Target, Inhibitor I9 domain-containing protein: MNRKVAQDSAAANGVKPPFVNVLLKVKRPAPEELTHHSRKERYQLLRANAEAQREQLQQWIATHNLSDEVRSVSPATGFNMLFVECTPHAAQALLQAPGVIDVMPVDQVD

Starting minibinder: MTAYARKLLKRWLRKYIAELASKIKEYEAGVKVVAARIKKNAGKQSKKEAKEDADELFRLKYRLADSEDQYFEAREYLEELEAMDQ

The predicted pose of the binder on its target:
Amino acid sequence: MNRKVAQDSAAANGVKPPFVNVLLKVKRPAPEELTHHSRKERYQLLRANAEAQREQLQQWIATHNLSDEVRSVSPATGFNMLFVECTPHAAQALLQAPGVIDVMPVDQVD
Amino acid sequence: MTAYARKLLKRWLRKYIAELASKIKEYEAGVKVVAARIKKNAGKQSKKEAKEDADELFRLKYRLADSEDQYFEAREYLEELEAMDQ
């Protein structure tokens, strides 16, 4: 049962939790898969891995009822991190997602 | 991704890349120091001492290579983000 309706009602009369920006460090391919490639080729393999990790993450978010708490997940790149806008609750929950190694806050600009 | 989010991410990436550059210099210096110690002490060390130095050199070279790869990856991403702003 989803308890968000009662919380949303209270939030309509008060302060909503802010969305935060985090970087999710995701699992890399095993070193053996990268060893015999040029640096450019390794970047392409890392991009493909990050795309797969992103897809798995989005499925995990949906099955764990976090879709309303995750506003965006950046497109994958060869850098093994995804930029995510989400609630603080979701940021903590994402540590449990498969393939996620770490969740790092990004400094806010004010 | 919004323009604001992209600016925030670029700021984070520049800071991260600078930190990696600093670590790379530190590991490069460490590799030079340990390699010089191994050369100076060649034939004067126990098997245990020689193994300890070889293991230290291996760990430093591994950390150096890992940091260099992360530096390249982060720089490529920053270049992609900067191209979106052109």
């Amino acid at each position: 049962m989803n308890r968000k309706v009662a919380q949303d009602s209270a939030a309509a009369n008060g302060v909503k939790p802010p969305f935060v920006n985090v970087l999710l460090k995701v699992k890399r391919p095993a070193p053996e898969e990268l060893t015999h490639h040029s640096r450019k080729e390794r970047y392409q393999l890392l991009r493909a891995n990050a795309e797969a990790q992103r897809e798995q993450l989005q499925q995990w978010i949906a099955t764990h009822n976090l879709s309303d708490e995750v506003r965006s997940v950046s497109p994958a790149t060869g850098f093994n991190m995804l930029f995510v806008e989400c609630t603080p609750h979701a940021a903590q929950a994402l540590l449990q997602a498969p393939g996620v190694i770490d969740v790092m806050p990004v400094d806010q600009v004010d | 991704m919004t323009a604001y989010a992209r600016k925030l991410l670029k700021r984070w990436l520049r800071k991260y890349i600078a930190e990696l550059a600093s670590k790379i210099k530190e590991y490069e210096a460490g590799v030079k120091v340990v390699a010089a110690r191994i050369k100076k002490n060649a034939g004067k060390q126990s098997k245990k001492e020689a193994k300890e130095d070889a293991d230290e050199l291996f760990r430093l070279k591994y950390r150096l290579a890992d940091s260099e790869d992360q530096y390249f990856e982060a720089r490529e991403y920053l270049e992609e983000l900067e191209a979106m702003d052109q």

All structures and binding outcomes here are computed predictions, not measurements.

## Trial 1: position 70

Is the binder mutation Q to R at position 70 predicted to improve on the starting design?

No, the two are roughly equal. Q70, on the binder's second helix, only grazes target F79. The arginine rests against target R28, where repulsion between like charges may cancel the added packing. The starting design remains the running best.

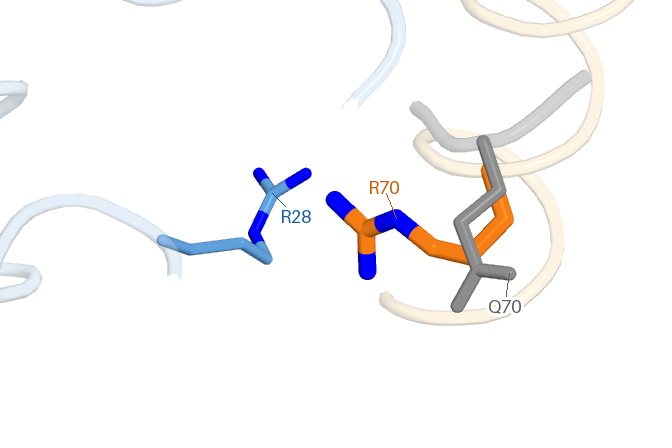
Q to R at position 70 beside target R28, with the old side chain gray, the new one orange and the target's residues blue. Here and below, any dashes link polar atoms that lie close in one sampled model; some don't hold up in repeat predictions, and the text doesn't count them.

## Trial 2: positions 12 and 69

Do W to L at position 12 and D to W at position 69 leave predicted binding better or worse?

Worse. Binder W12, on the first helix, lies against target L23, F79, M81 and V106, while binder D69 forms a salt bridge with target R42. The variant cannot be placed reliably on the target, and either loss could be responsible. Neither mutation is kept.

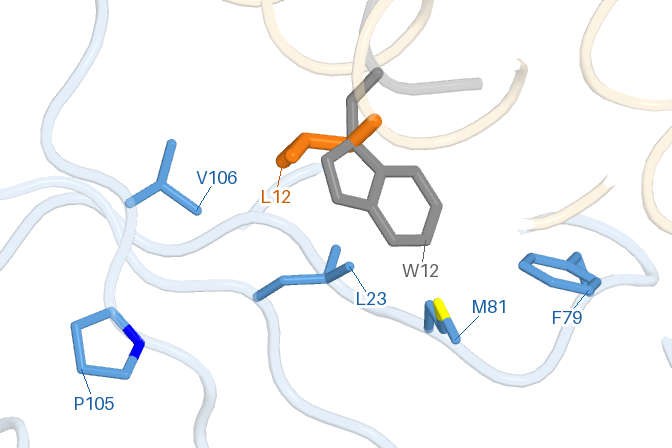
W to L at position 12, with target L23, F79, M81 and V106.

## Trial 3: positions 8 and 16

With L to V at position 8 and Y to R at position 16, is the binder expected to hold on any differently?

Not really. Binder position 8 trades target N21 for F83 and V106, while position 16 loses its packing against target F79. Gain and loss may balance, and the running best stands.

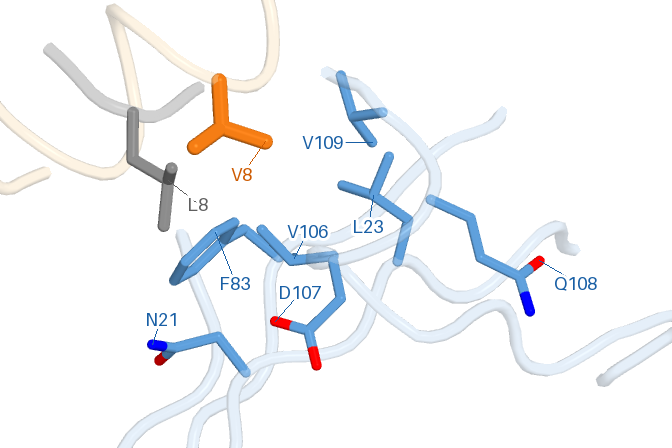
L to V at position 8, with target N21, F83 and V106.

## Trial 4: position 9

Is predicted binding lost with L to F at position 9?

No, it is gained. The phenylalanine retains leucine's contacts with target L23 and F83 and also reaches N21 and V106. Fuller coverage of this largely nonpolar patch may help, though contacts shift elsewhere too, so size need not be the cause. This variant becomes the running best.

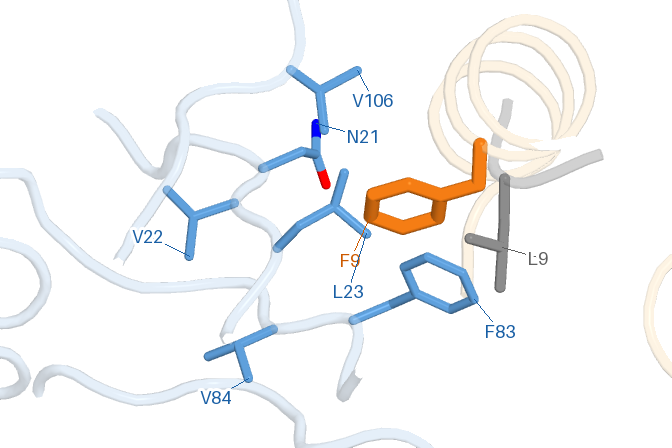
L to F at position 9, with target N21, L23, F83 and V106.

## Trial 5: position 66

Does D to R at position 66 compromise modelled recognition of the target?

Yes, severely. Binder D66, on the second helix, forms a salt bridge with target R28. Arginine puts a positive charge there instead, probably turning attraction into repulsion. D66 stays.

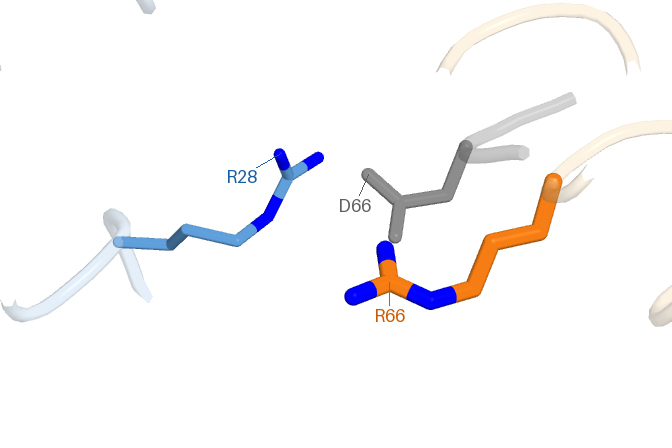
D to R at position 66, beside target R28.

## Trial 6: position 76

Is E to Y at position 76 predicted to improve on the running best?

No, it is a step backward. Binder E76 only brushes target Y43, whereas the tyrosine packs against it. However, binder F9 loses target N21 and V106, suggesting that the ring is accommodated at a cost to the other helix. The mutation is dropped.

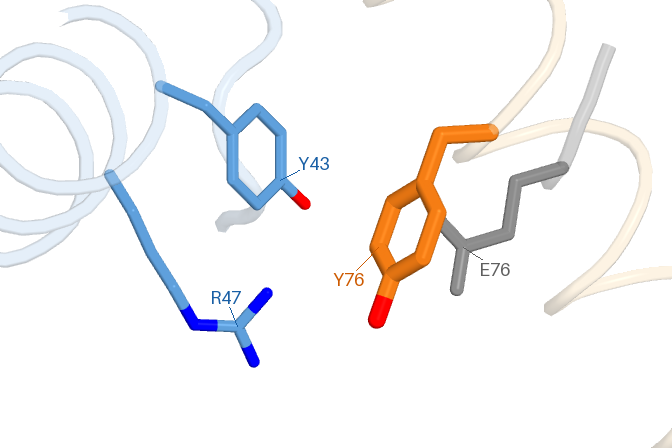
E to Y at position 76, with target Y43 and R47.

## Trial 7: positions 70 and 74

Do Q to W at position 70 and A to Q at position 74 make computed binding better or worse?

Far worse. Binder Q70 and A74 both sit against target F79, and Q70 also meets target R28. No trustworthy bound structure emerges for the variant. The larger side chains may crowd this spot, but their effects cannot be separated. Both are discarded.

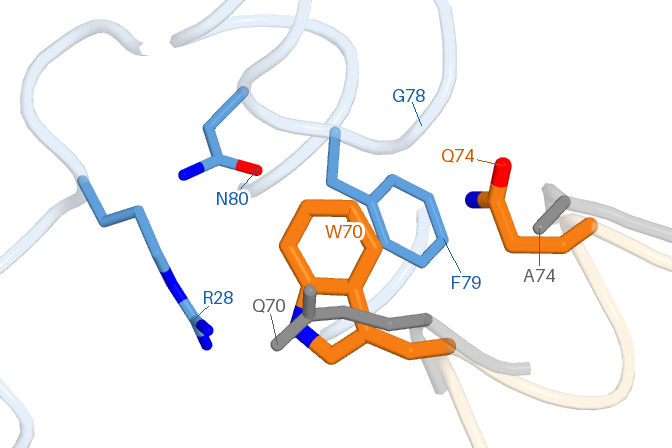
Q to W at position 70 and A to Q at position 74, with target R28 and F79.

## Trial 8: position 69

If we swap D to Y at position 69, does the binder's predicted hold change?

Yes, it loosens. The tyrosine touches target R39, R42, Y43 and L46 and hydrogen bonds to the R39 backbone, but aspartate's salt bridge with R42 is gone. The charge pair appears to be worth more than the broader contact, so the binder keeps D69.

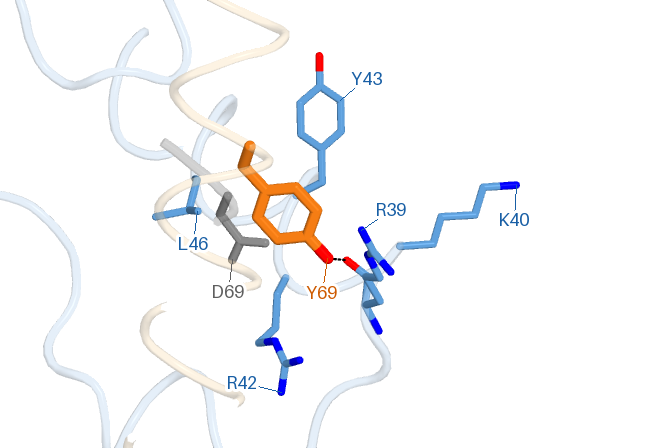
D to Y at position 69, with target R39, R42, Y43 and L46.

## Trial 9: positions 4 and 9

Is modelled binding lost with Y to S at position 4 and F to M at position 9?

Yes, it declines. Serine gives up tyrosine's faint contact with target Q108. Methionine retains target F83 but lets go of N21, L23 and V106. Either mutation could account for the decline, and neither is carried forward.

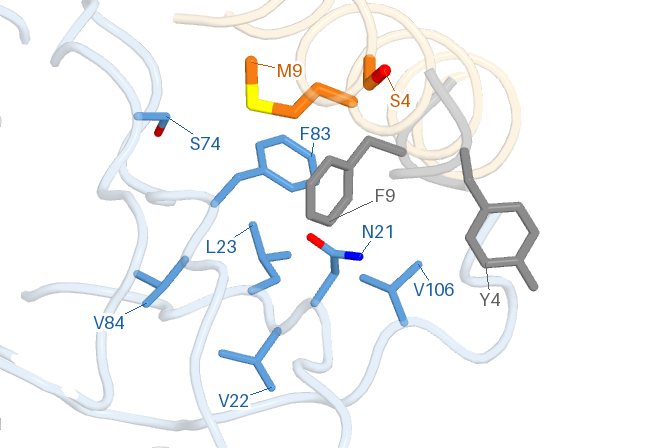
F to M at position 9 and Y to S at position 4, with target N21, L23, F83 and V106.

## Trial 10: position 4

Does Y to F at position 4 compromise predicted recognition?

Yes, badly. Removing just a hydroxyl from the first helix leaves no dependable placement on the target. Binder Y4 hardly reaches target Q108, so its contacts do not explain an effect this large. Y4 stays.

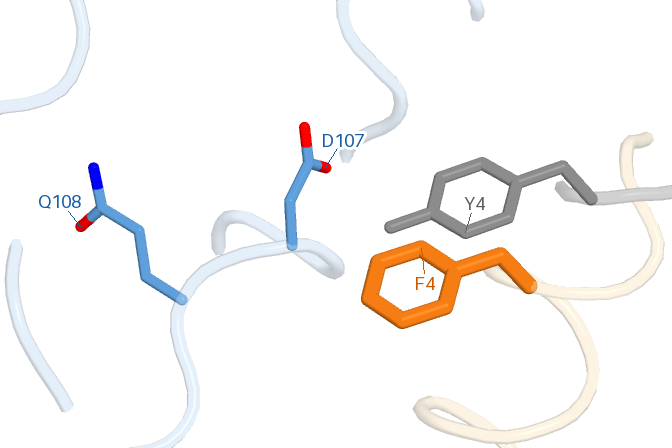
Y to F at position 4, with target D107 and Q108.

## Trial 11: positions 62 and 66

Are Y to I at position 62 and D to Y at position 66 together predicted to be an improvement?

No, the result is roughly equal. Binder position 62 keeps target P31 and exchanges L34 for T35. Binder Y66 replaces the salt bridge to target R28 with a hydrogen bond, bonds to the target's P29 backbone, and lies against its R28, P31 and L34. These contacts may compensate for the lost charge. The running best is unchanged.

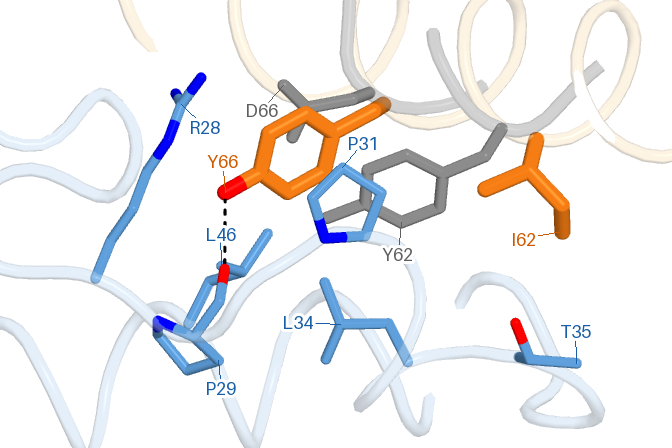
D to Y at position 66 and Y to I at position 62, with target R28, P29, P31, L34 and T35.

## Trial 12: position 66

Does D to A at position 66 leave expected binding better or worse?

Worse. Alanine loses the salt bridge with target R28 and makes no lasting contact in return. Alongside the arginine and tyrosine variants, this suggests that R28 needs a polar partner here, and that a like charge costs more than an absent partner. Binder D66 is retained.

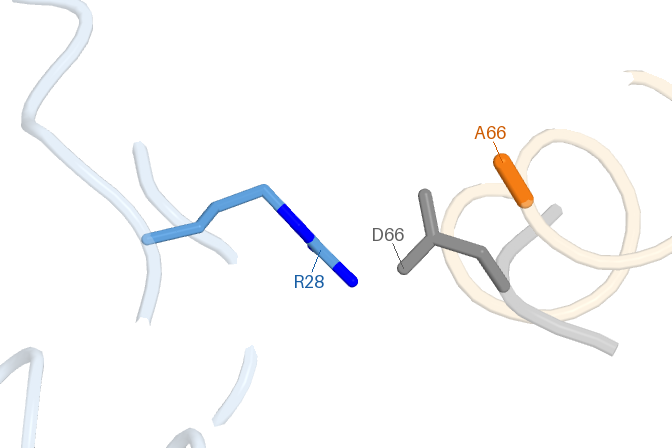
D to A at position 66, beside target R28.

## Trial 13: position 72

With F to S at position 72, is the binder predicted to hold on any differently?

Yes, its grip is expected to weaken. Binder F72 leans on target R39, which serine scarcely reaches. An aromatic ring offers arginine a broad surface, and losing that probably explains the result. The mutation is set aside.

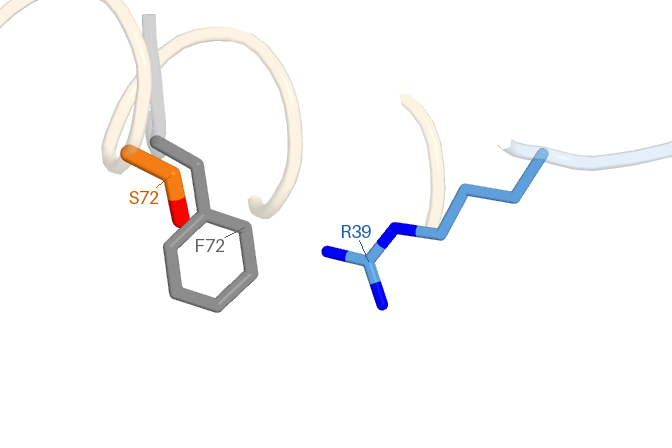
F to S at position 72, beside target R39.

## Trial 14: position 76

Is computed binding lost with E to D at position 76?

No, it is preserved. The shorter aspartate keeps the negative charge and gives up only a glancing contact with target Y43, which apparently contributes little. The running best keeps E76.

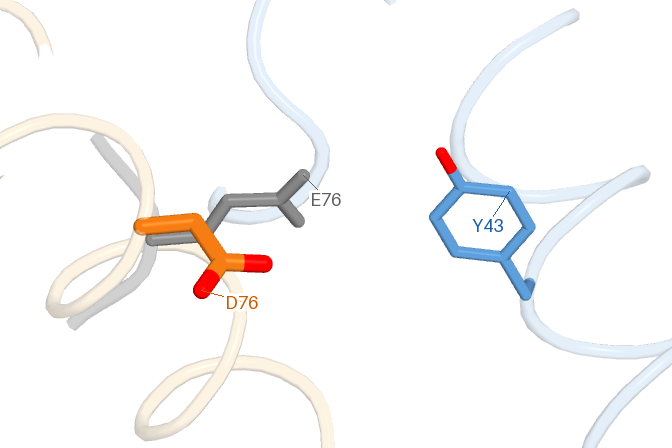
E to D at position 76, beside target Y43.

## Trial 15: positions 65 and 70

Do A to M at position 65 and Q to R at position 70 compromise predicted recognition?

No, it improves. Binder A65 just reaches target R42, whereas methionine settles against both T35 and R42. Binder R70 keeps glutamine's contacts with target R28 and F79 and adds a hydrogen bond to the F79 backbone, despite the nearby positive charge of R28.

Arginine alone makes little difference in trial 1, which hints at a role for methionine. That comparison has leucine at binder position 9, however, so neither mutation can take sole credit. Both enter the running best.

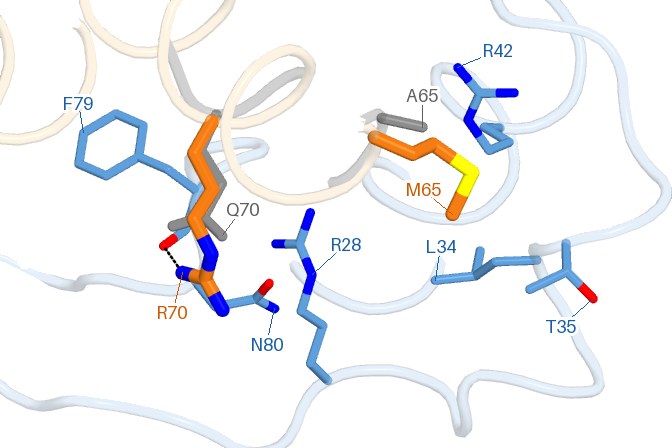
Q to R at position 70 and A to M at position 65, with target R28, T35, R42 and F79.

## Trial 16: position 9

Is F to N at position 9 predicted to improve on the running best?

Yes, it is an improvement. Asparagine keeps target F83 but loses N21, L23 and V106, so its own contacts do not explain the gain. Elsewhere, binder T2 gains packing and a backbone hydrogen bond with target E85, and binder Y16 reaches target M81. The smaller residue may let the first helix settle differently. The mutation is kept.

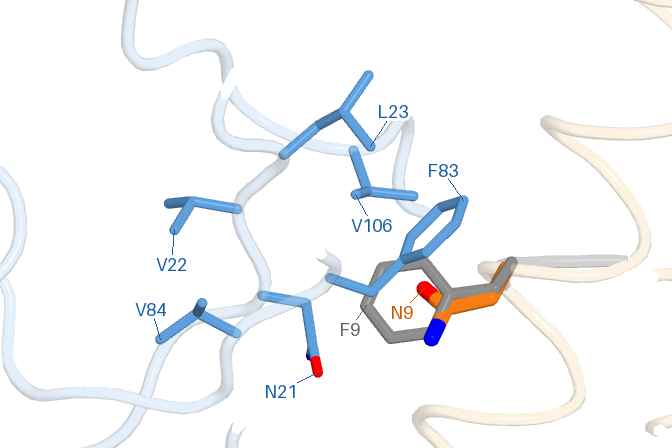
F to N at position 9, with target N21, L23, F83 and V106.

## What the target wants

The overall best design carries N9, M65 and R70 and is predicted to bind far better than the start: MTAYARKLNKRWLRKYIAELASKIKEYEAGVKVVAARIKKNAGKQSKKEAKEDADELFRLKYRLMDSEDRYFEAREYLEELEAMDQ

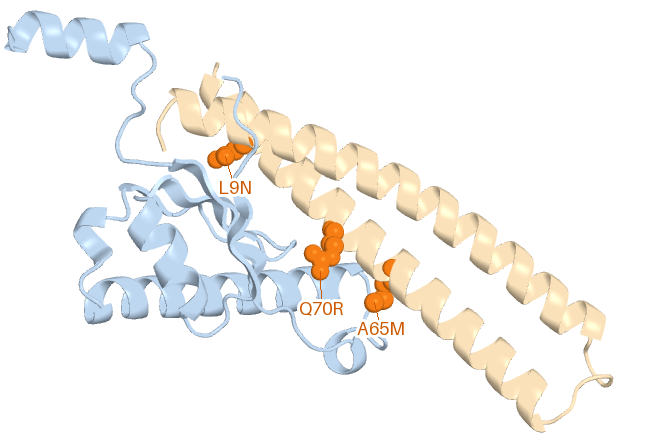
The whole final complex, with the target pale blue, the binder pale orange and side chains that differ from the start as orange spheres.

On the binder's second helix, the predictions favor partners for the target's arginines: acidic residues at positions 66 and 69, facing target R28 and R42, and an aromatic ring at 72, against target R39. Tyrosine is tolerated at 66 when paired with isoleucine at 62. The long side chains of binder M65 and R70 are favored together.

Nonpolar packing supplies much of the remaining modelled interface. Binder W12 covers target L23, M81 and F83, while binder L13, Y16, A74 and Y77 surround target F79, although none of these is tested alone. At position 9, phenylalanine is preferred to leucine, and asparagine to phenylalanine once M65 and R70 are present, so the fit of the whole helix may matter more than local bulk.

The predictions argue against a positive charge or alanine at binder position 66, tyrosine at 69 or 76, serine at 72, and removal of the Y4 hydroxyl. They also disfavor enlarging 70 and 74 together, and pairing leucine at 12 with tryptophan at 69. A side chain that touches more of the target can still lower predicted binding, especially if it gives up a salt bridge or disturbs contacts elsewhere.